Target, a bacterial cytochrome c: MKRTLLMLASILLLAPATLHADRNADFIKYRKAVYSSMKGHMGAVSRILRGRLNEYTGHIIDHAEALQRMAHLLPGLFPAGTGFGETAVKTAAKPEVWKHPEDFRKAAKRLEDASADLAETVRSGNVKAIRGKVGAIGKACKGCHQQFRRRD

Starting design, a 91-residue minibinder: MKEEKKKELVEKMYEIQFKILNLLEDEGLDDLEDKLSQDVPPFGYEPPEDAREQRDDFIKFREKYGDRLSPEIKKLFDELIEAIDEYLELN

Backbone model:
Amino acid sequence: MKRTLLMLASILLLAPATLHADRNADFIKYRKAVYSSMKGHMGAVSRILRGRLNEYTGHIIDHAEALQRMAHLLPGLFPAGTGFGETAVKTAAKPEVWKHPEDFRKAAKRLEDASADLAETVRSGNVKAIRGKVGAIGKACKGCHQQFRRRD
Amino acid sequence: MKEEKKKELVEKMYEIQFKILNLLEDEGLDDLEDKLSQDVPPFGYEPPEDAREQRDDFIKFREKYGDRLSPEIKKLFDELIEAIDEYLELN
């Protein structure tokens, strides 16, 4: 009876730590997939606007709406324990994400709002304003990176 | 007028940056196109504070990757920086 109880206690003590470590790596991998999607949408908009793919101008609204939806997810993608050097999976996320969570949420909100504004601009037919609205998205991305992302 | 010249310079800066990005890919430097698009977003030339930041980032990019850039692309970088400087002088 005592030997059986010791075996059960040893198993219980090991399992939670192993599961927690795997989960944090999975959070980082998922976060990177979302970021990669956003990078793809920004790249597509840039290519459409560079003058080689004018027939796809009607797709800009779809990319803007995708960026808006992805930006909406961003604040929830940074659980504690997923910063630089905290897992085997590489990430550039700075401690400031967790030290200043309100500022991080505001940065993500600026990106979401800029993306929604581009979508509305395209929907309203205001073609002359598209470049400026894409610029606002780029600025929101850069501003968030400067405060919350390591450069190395 | 002054405002018309500023708008003209902003359009010129966008056009030159797009030419650089297109030419990087045409020359098989897709990795540099990707890096430049991330480091220096193509539409950050207004207000003047943003134009100064863009200028500095283009200089840093050219310093870091200049050995891989064709003479044609280097010339476009020079033209872009000159356009930014003209814009800044008006502000």
């Amino acid at each position: 009876m005592k030997r059986t109880l010791l075996m059960l206690a040893s198993i219980l003590l090991l399992a939670p730590a192993t599961l927690h470590a795997d989960r944090n790596a999975d959070f980082i991998k998922y976060r990177k997939a979302v970021y990669s999607s956003m990078k793809g949408h920004m790249g597509a908009v840039s290519r459409i606007l560079r003058g080689r793919l004018n027939e796809y101008t009607g797709h800009i609204i779809d990319h803007a709406e995708a960026l808006q939806r992805m930006a909406h997810l961003l604040p929830g993608l940074f659980p504690a324990g997923t910063g630089f050097g905290e897992t085997a999976v590489k990430t550039a996320a700075k401690p400031e994400v967790w030290k200043h969570p309100e500022d991080f949420r505001k940065a993500a909100k600026r990106l979401e709002d800029a993306s929604a504004d581009l979508a509305e601009t395209v929907r309203s037919g205001n073609v002359k304003a598209i470049r400026g609205k894409v610029g606002a998205i780029g600025k929101a991305c850069k501003g968030c990176h400067q405060q919350f992302r390591r450069r190395d | 007028m002054k405002e018309e010249k500023k708008k003209e310079l902003v359009e010129k800066m966008y056009e030159i940056q797009f030419k650089i990005l297109n030419l990087l890919e045409d020359e098989g430097l897709d990795d540099l196109e990707d890096k430049l698009s991330q480091d220096v977003p193509p539409f950050g030339y207004e207000p003047p504070e943003d134009a100064r930041e863009q200028r500095d980032d283009f200089i840093k990019f050219r310093e870091k990757y200049g050995d891989r850039l064709s003479p044609e692309i280097k010339k476009l970088f020079d033209e872009l920086i000159e356009a930014i400087d003209e814009y800044l002088e008006l502000n």

The site is largely helical and positively charged. Binder helix 1 meets target R47, R50, R52 and R131, helix 2 reaches target K39 and R50, and the following loop and helix 3 lie near target K139 and K142. All structures and binding outcomes here are computed predictions, not measurements.

Q: Binder N22, in helix 1, rests against target R52, and loop residue P42 grazes target S46. If the starting design acquires N22Y/P42Q, which way is binding predicted to move?

A: Sharply downward. No reliable pose emerges, so contacts cannot explain the loss or show which edit is responsible.

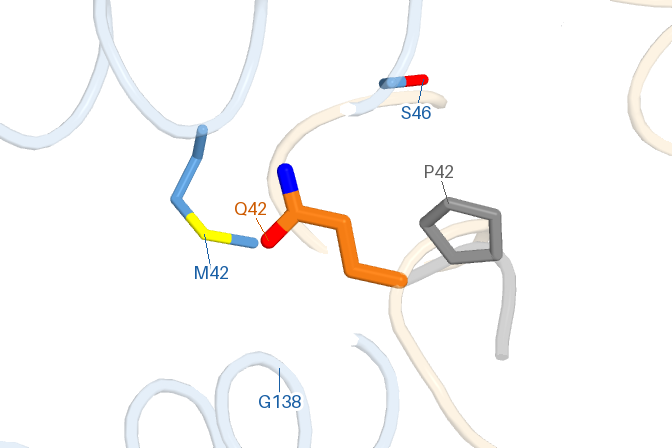
P42Q, overlaid on the earlier pose near target M42, S46 and G138, with the old side chain gray, the new one orange and target residues blue. Each close-up shows one of several predicted models, with close polar atoms joined by dashes; only those that persist from model to model count as bonds in the text.

Q: Is N22V alone, at that same contact with target R52, expected to increase affinity?

A: No, a decrease is expected. The pose is again uncertain, but asparagine's polar amide may suit the nearby arginines better than a branched hydrocarbon does.

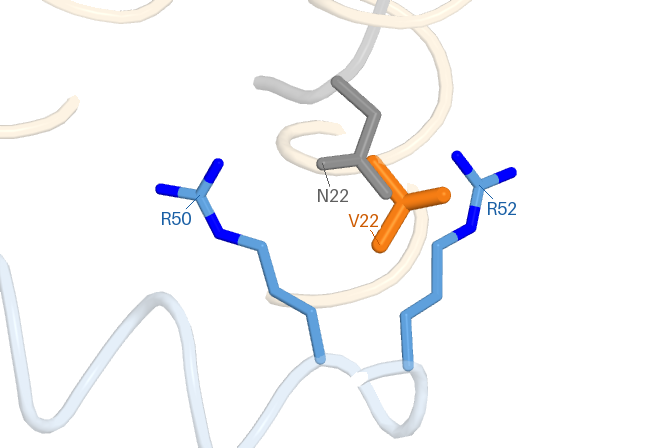
N22V beside target R50 and R52.

Q: Binder Y14, in helix 1, lies against target R131, and Q38, in helix 2, brushes target Y35 and K39. Say whether Y14W/Q38F raises predicted binding.

A: It does, and this becomes the running best. W14 keeps the contact with target R131, F38 meets target H145 and R149, and binder E15 gains a salt bridge to R131. Aromatic faces suit arginine, which may help, though neither edit can be credited alone.

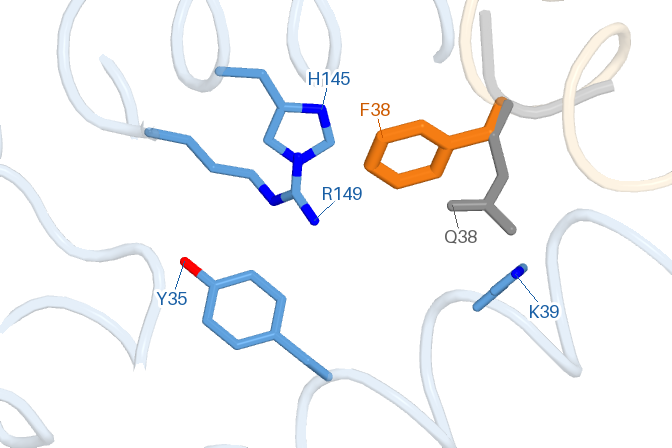
Q38F among target Y35, K39, H145 and R149.

Q: Binder loop residue F43 touches target L49, R131, V134 and G135. Where would F43V move binding?

A: Probably nowhere; the prediction is about flat, and the edit is not kept. V43 has no lasting contact, but binder F18 reaches target R131 and binder Y45 reaches target G135 and K139, perhaps compensating.

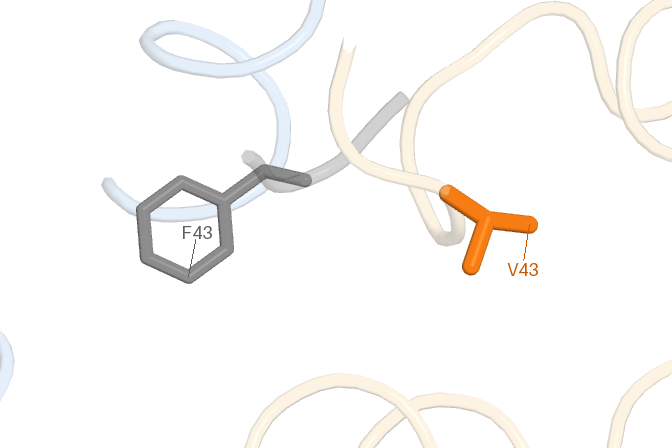
F43V, with the old binder overlaid on the new pose.

Q: Binder E25, in helix 1, forms a salt bridge with target R47, and E33, in helix 2, with target R47 and R50. Is E25I/E33L expected to increase affinity?

A: No, a large decrease is expected, with no dependable pose. Hydrophobic replacements probably leave these arginines without their countercharges.

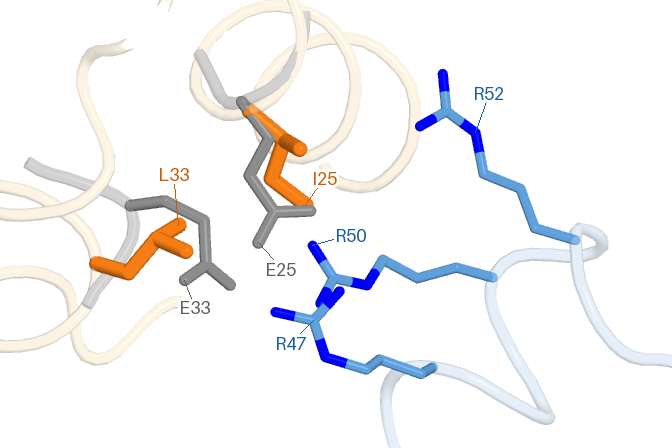
E25I/E33L, overlaid on the earlier pose near target R47, R50 and R52.

Q: Binder F18, in helix 1, sits against target L49 and R50. Say whether F18W raises predicted binding.

A: It doesn't; predicted binding is about level, so F18 stays. W18 keeps those contacts and adds target R131, while binder N22 gains hydrogen bonding to target R50. Phenylalanine may already cover this patch well enough.

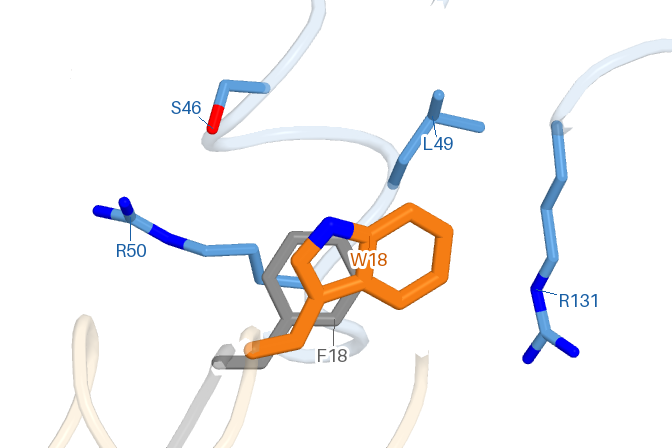
F18W among target S46, L49, R50 and R131.

Q: In binder helix 2, E33 pairs with target R47 and R50, and D39 skims target K142. If the running best acquires E33K/D39W, which way would binding move?

A: Downward, by prediction. K33 puts positive charge beside those arginines, and W39 only grazes target K142 and H145. Binder D34 loses its salt bridge to target K39, although binder N22 gains hydrogen bonds to target R50 and R52. Repulsion is a plausible cause, but the edits are not separated.

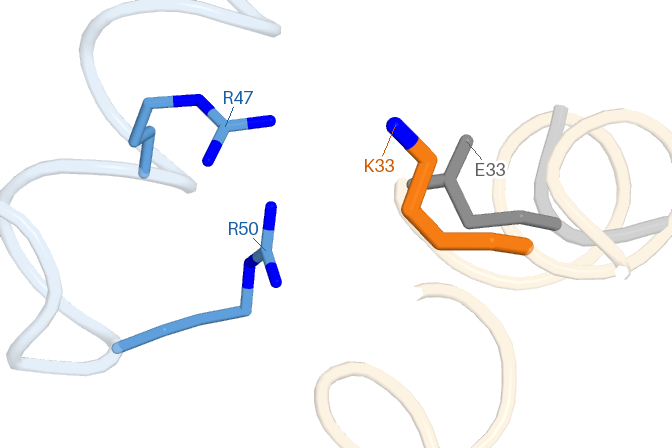
E33K beside target R47 and R50.

Q: Binder F18 touches target L49 and R50, and D57, in helix 3, forms a salt bridge with target K142. Is F18M/D57L expected to increase affinity?

A: No, a decrease is expected. M18 retains only R50, and L57 hardly reaches K142. Binder W14 picks up target L49, while binder E33 loses its bridge to target R47. Lost charge pairing, the missing ring or both could be responsible.

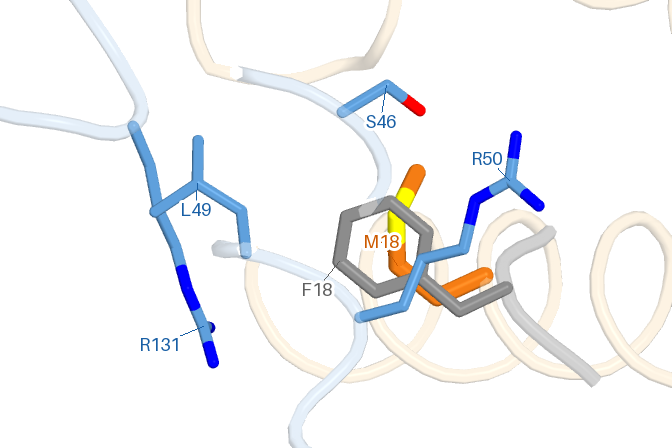
F18M among target S46, L49, R50 and R131.

Q: Binder E25 pairs with target R47, and Q54, in helix 3, lightly touches target K142. Say whether E25R/Q54E raises predicted binding.

A: It doesn't; it lowers predicted binding greatly. R25 has no stable partner, and E54 bridges to target R50. Binder F38 meets target G43, and binder E15 loses its bridge to target R131. The changed partners suggest that the binder shifts, possibly because R25 is repelled by the target's arginines.

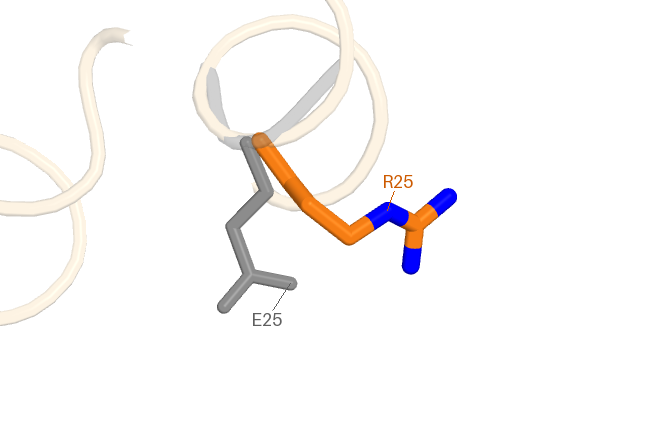
E25R, with the old binder overlaid on the new pose.

Q: Binder N22 lies against target R50 and R52, and binder D57 pairs with target K142. Where would N22R/D57W move binding?

A: Steeply downward, by prediction. There is no trustworthy pose to inspect, but adding a positive charge and removing a negative one probably suits this basic surface poorly.

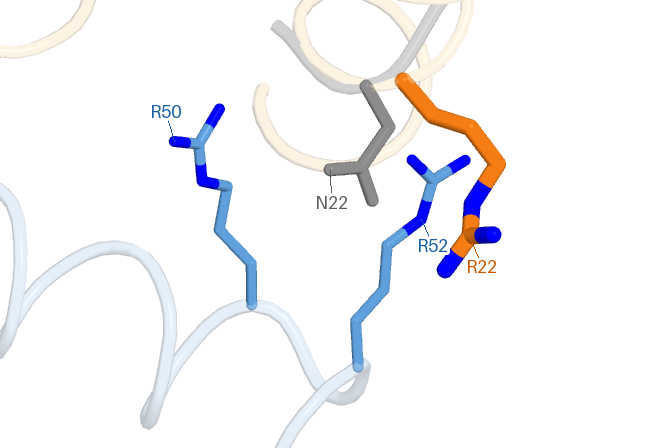
N22R, overlaid on the earlier pose near target R50 and R52.

Q: Binder W14 rests on target R131, and D50, in helix 3, lies against target K139 and forms a salt bridge with it. Is W14D/D50E expected to increase affinity?

A: No, a decrease is expected. D14 scarcely touches R131, and E50 keeps contact with K139 but loses the bridge. The backbone of binder E46 gains a hydrogen bond to K139. An opposite charge may be no substitute for a broad ring, though either edit could contribute.

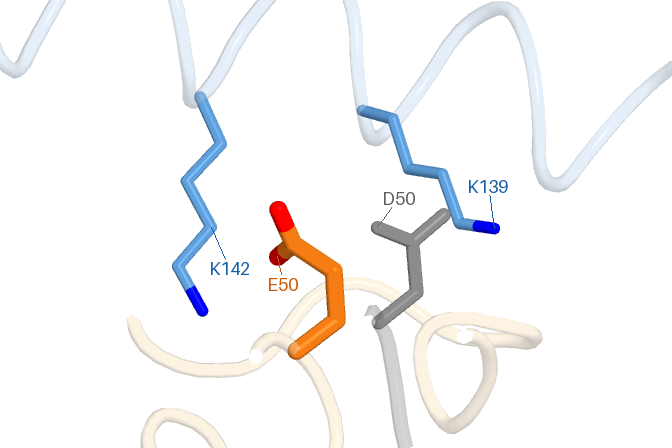
D50E beside target K139 and K142.

Q: Say whether W14Q alone, replacing the ring against target R131, raises predicted binding.

A: It doesn't; predicted binding falls a long way. Q14 only brushes R131, although binder F18 now reaches it. This round isolates position 14 and suggests that an aromatic surface against the arginine matters.

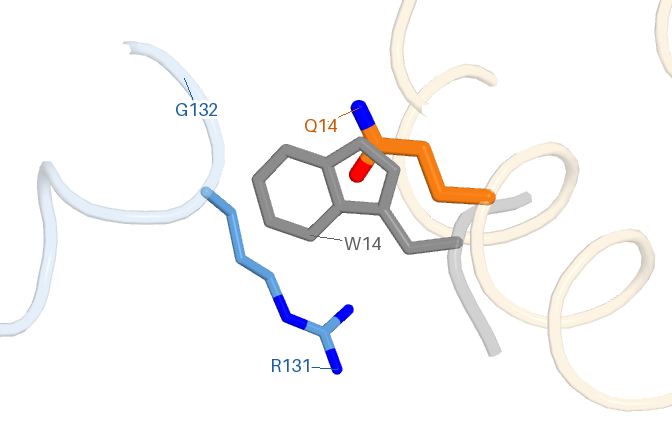
W14Q beside target R131 and G132.

Q: Binder E15, in helix 1, forms a salt bridge with target R131. If the running best acquires E15D, which way would binding move?

A: Upward, by prediction, and the edit is carried forward. D15 keeps the bridge, so the contacts do not explain the gain. A shorter side chain may give up less freedom on pairing.

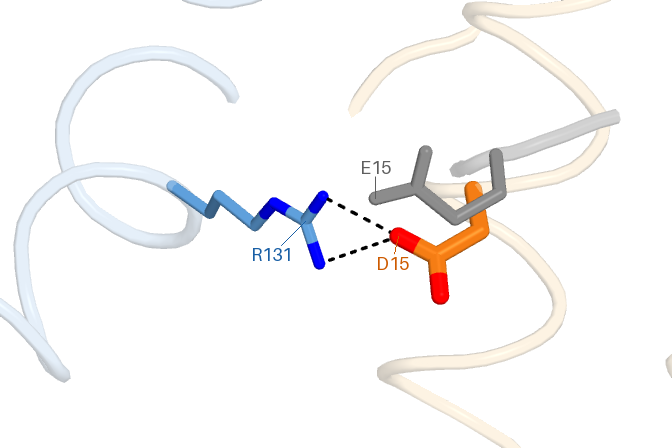
E15D beside target R131.

Q: Binder Y87, in helix 4, has no persistent target contact. Is Y87W expected to increase affinity?

A: No, little change is expected, and Y87 stays. W87 also lies off the interface, which probably explains the result, although binder D39 loses a salt bridge to target R149.

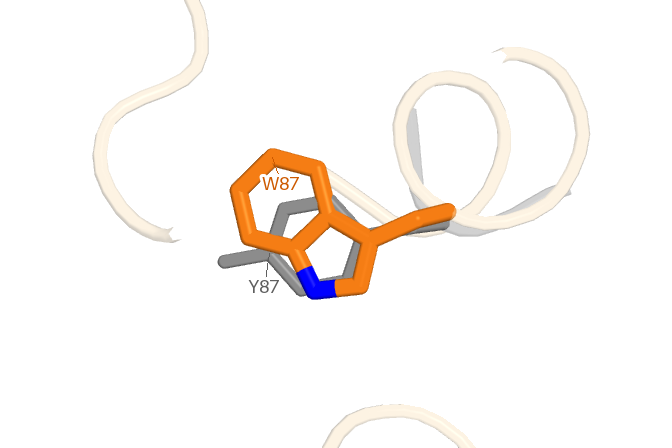
Y87W on the binder.

Q: Binder loop residue V40 has no persistent target contact. Say whether V40G raises predicted binding.

A: It does, and the edit joins the running best. G40 has no steady partner either, so contacts offer no explanation. Glycine may let the loop adopt a more favorable shape.

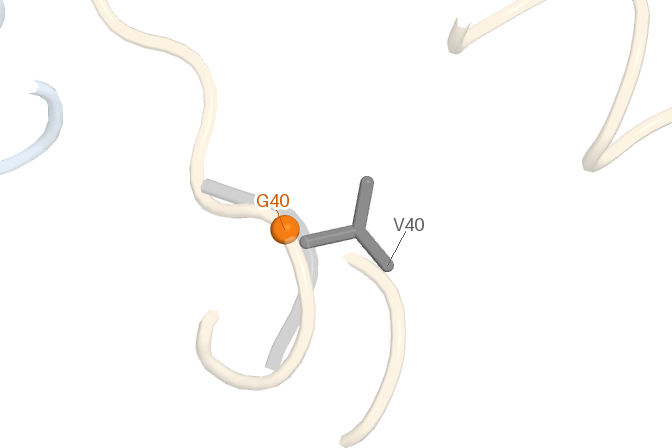
V40G on the binder.

Q: Binder E11, in helix 1, forms a salt bridge with target R131. Where would E11Q move binding?

A: Downward, by prediction, so E11 stays. Q11 hydrogen-bonds to R131, while binder E33 and F38 gain packing against target R50 and M42, respectively. A neutral amide apparently cannot replace the charge attraction.

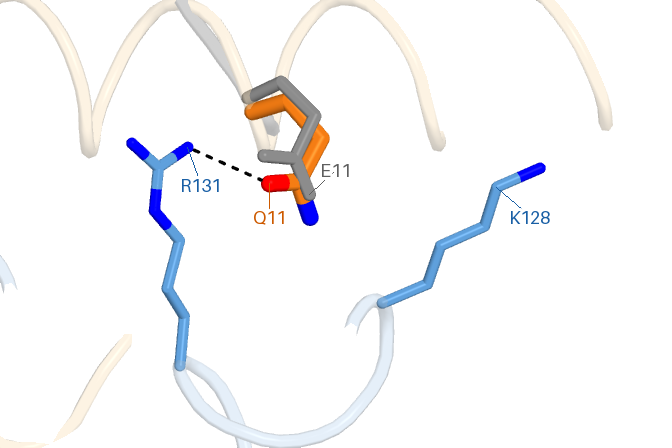
E11Q beside target K128 and R131.

The best design overall carries Y14W/E15D/Q38F/V40G. It has a confidently modelled interface and is predicted to bind far better than the starting design.

Its sequence: MKEEKKKELVEKMWDIQFKILNLLEDEGLDDLEDKLSFDGPPFGYEPPEDAREQRDDFIKFREKYGDRLSPEIKKLFDELIEAIDEYLELN

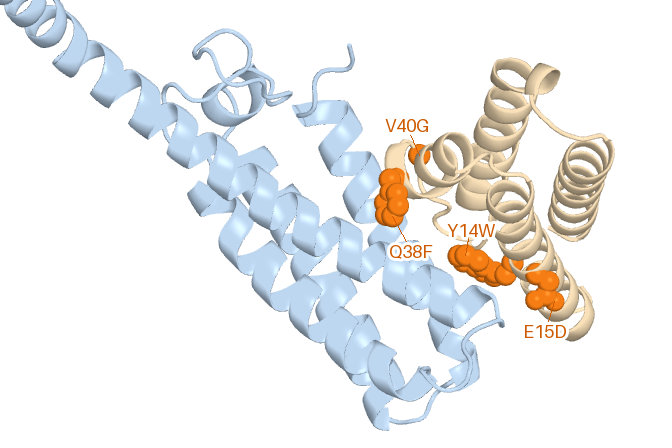
The final complex, with the target pale blue, the binder pale orange and side chains that differ from the start as orange spheres.

The predictions favor a binder that meets this basic site with acids and aromatic rings. Around target R131, single edits support tryptophan over glutamine at binder position 14, glutamate over glutamine at 11, and aspartate over glutamate at 15. Binder F18 covers target L49 and R50, where tryptophan does about as well, and the small, polar N22 suits target R50 and R52.

The predictions also favor keeping binder E25 and E33 against target R47 and R50, binder D50 against target K139, and binder D57 against target K142, although that evidence comes from paired edits. Binder D26, D34 and E53 form further, untested salt bridges. Binder F38, which ends up against target K39, arrives only alongside W14, so its own value is unknown. In the binder's loop, glycine is favored at 40, and 43 tolerates valine.

The changes to avoid are adding positive charge near the target's arginines, trading salt-bridging acids for neutral or hydrophobic side chains, putting bulky or hydrophobic residues at binder position 22, and removing the ring at 14.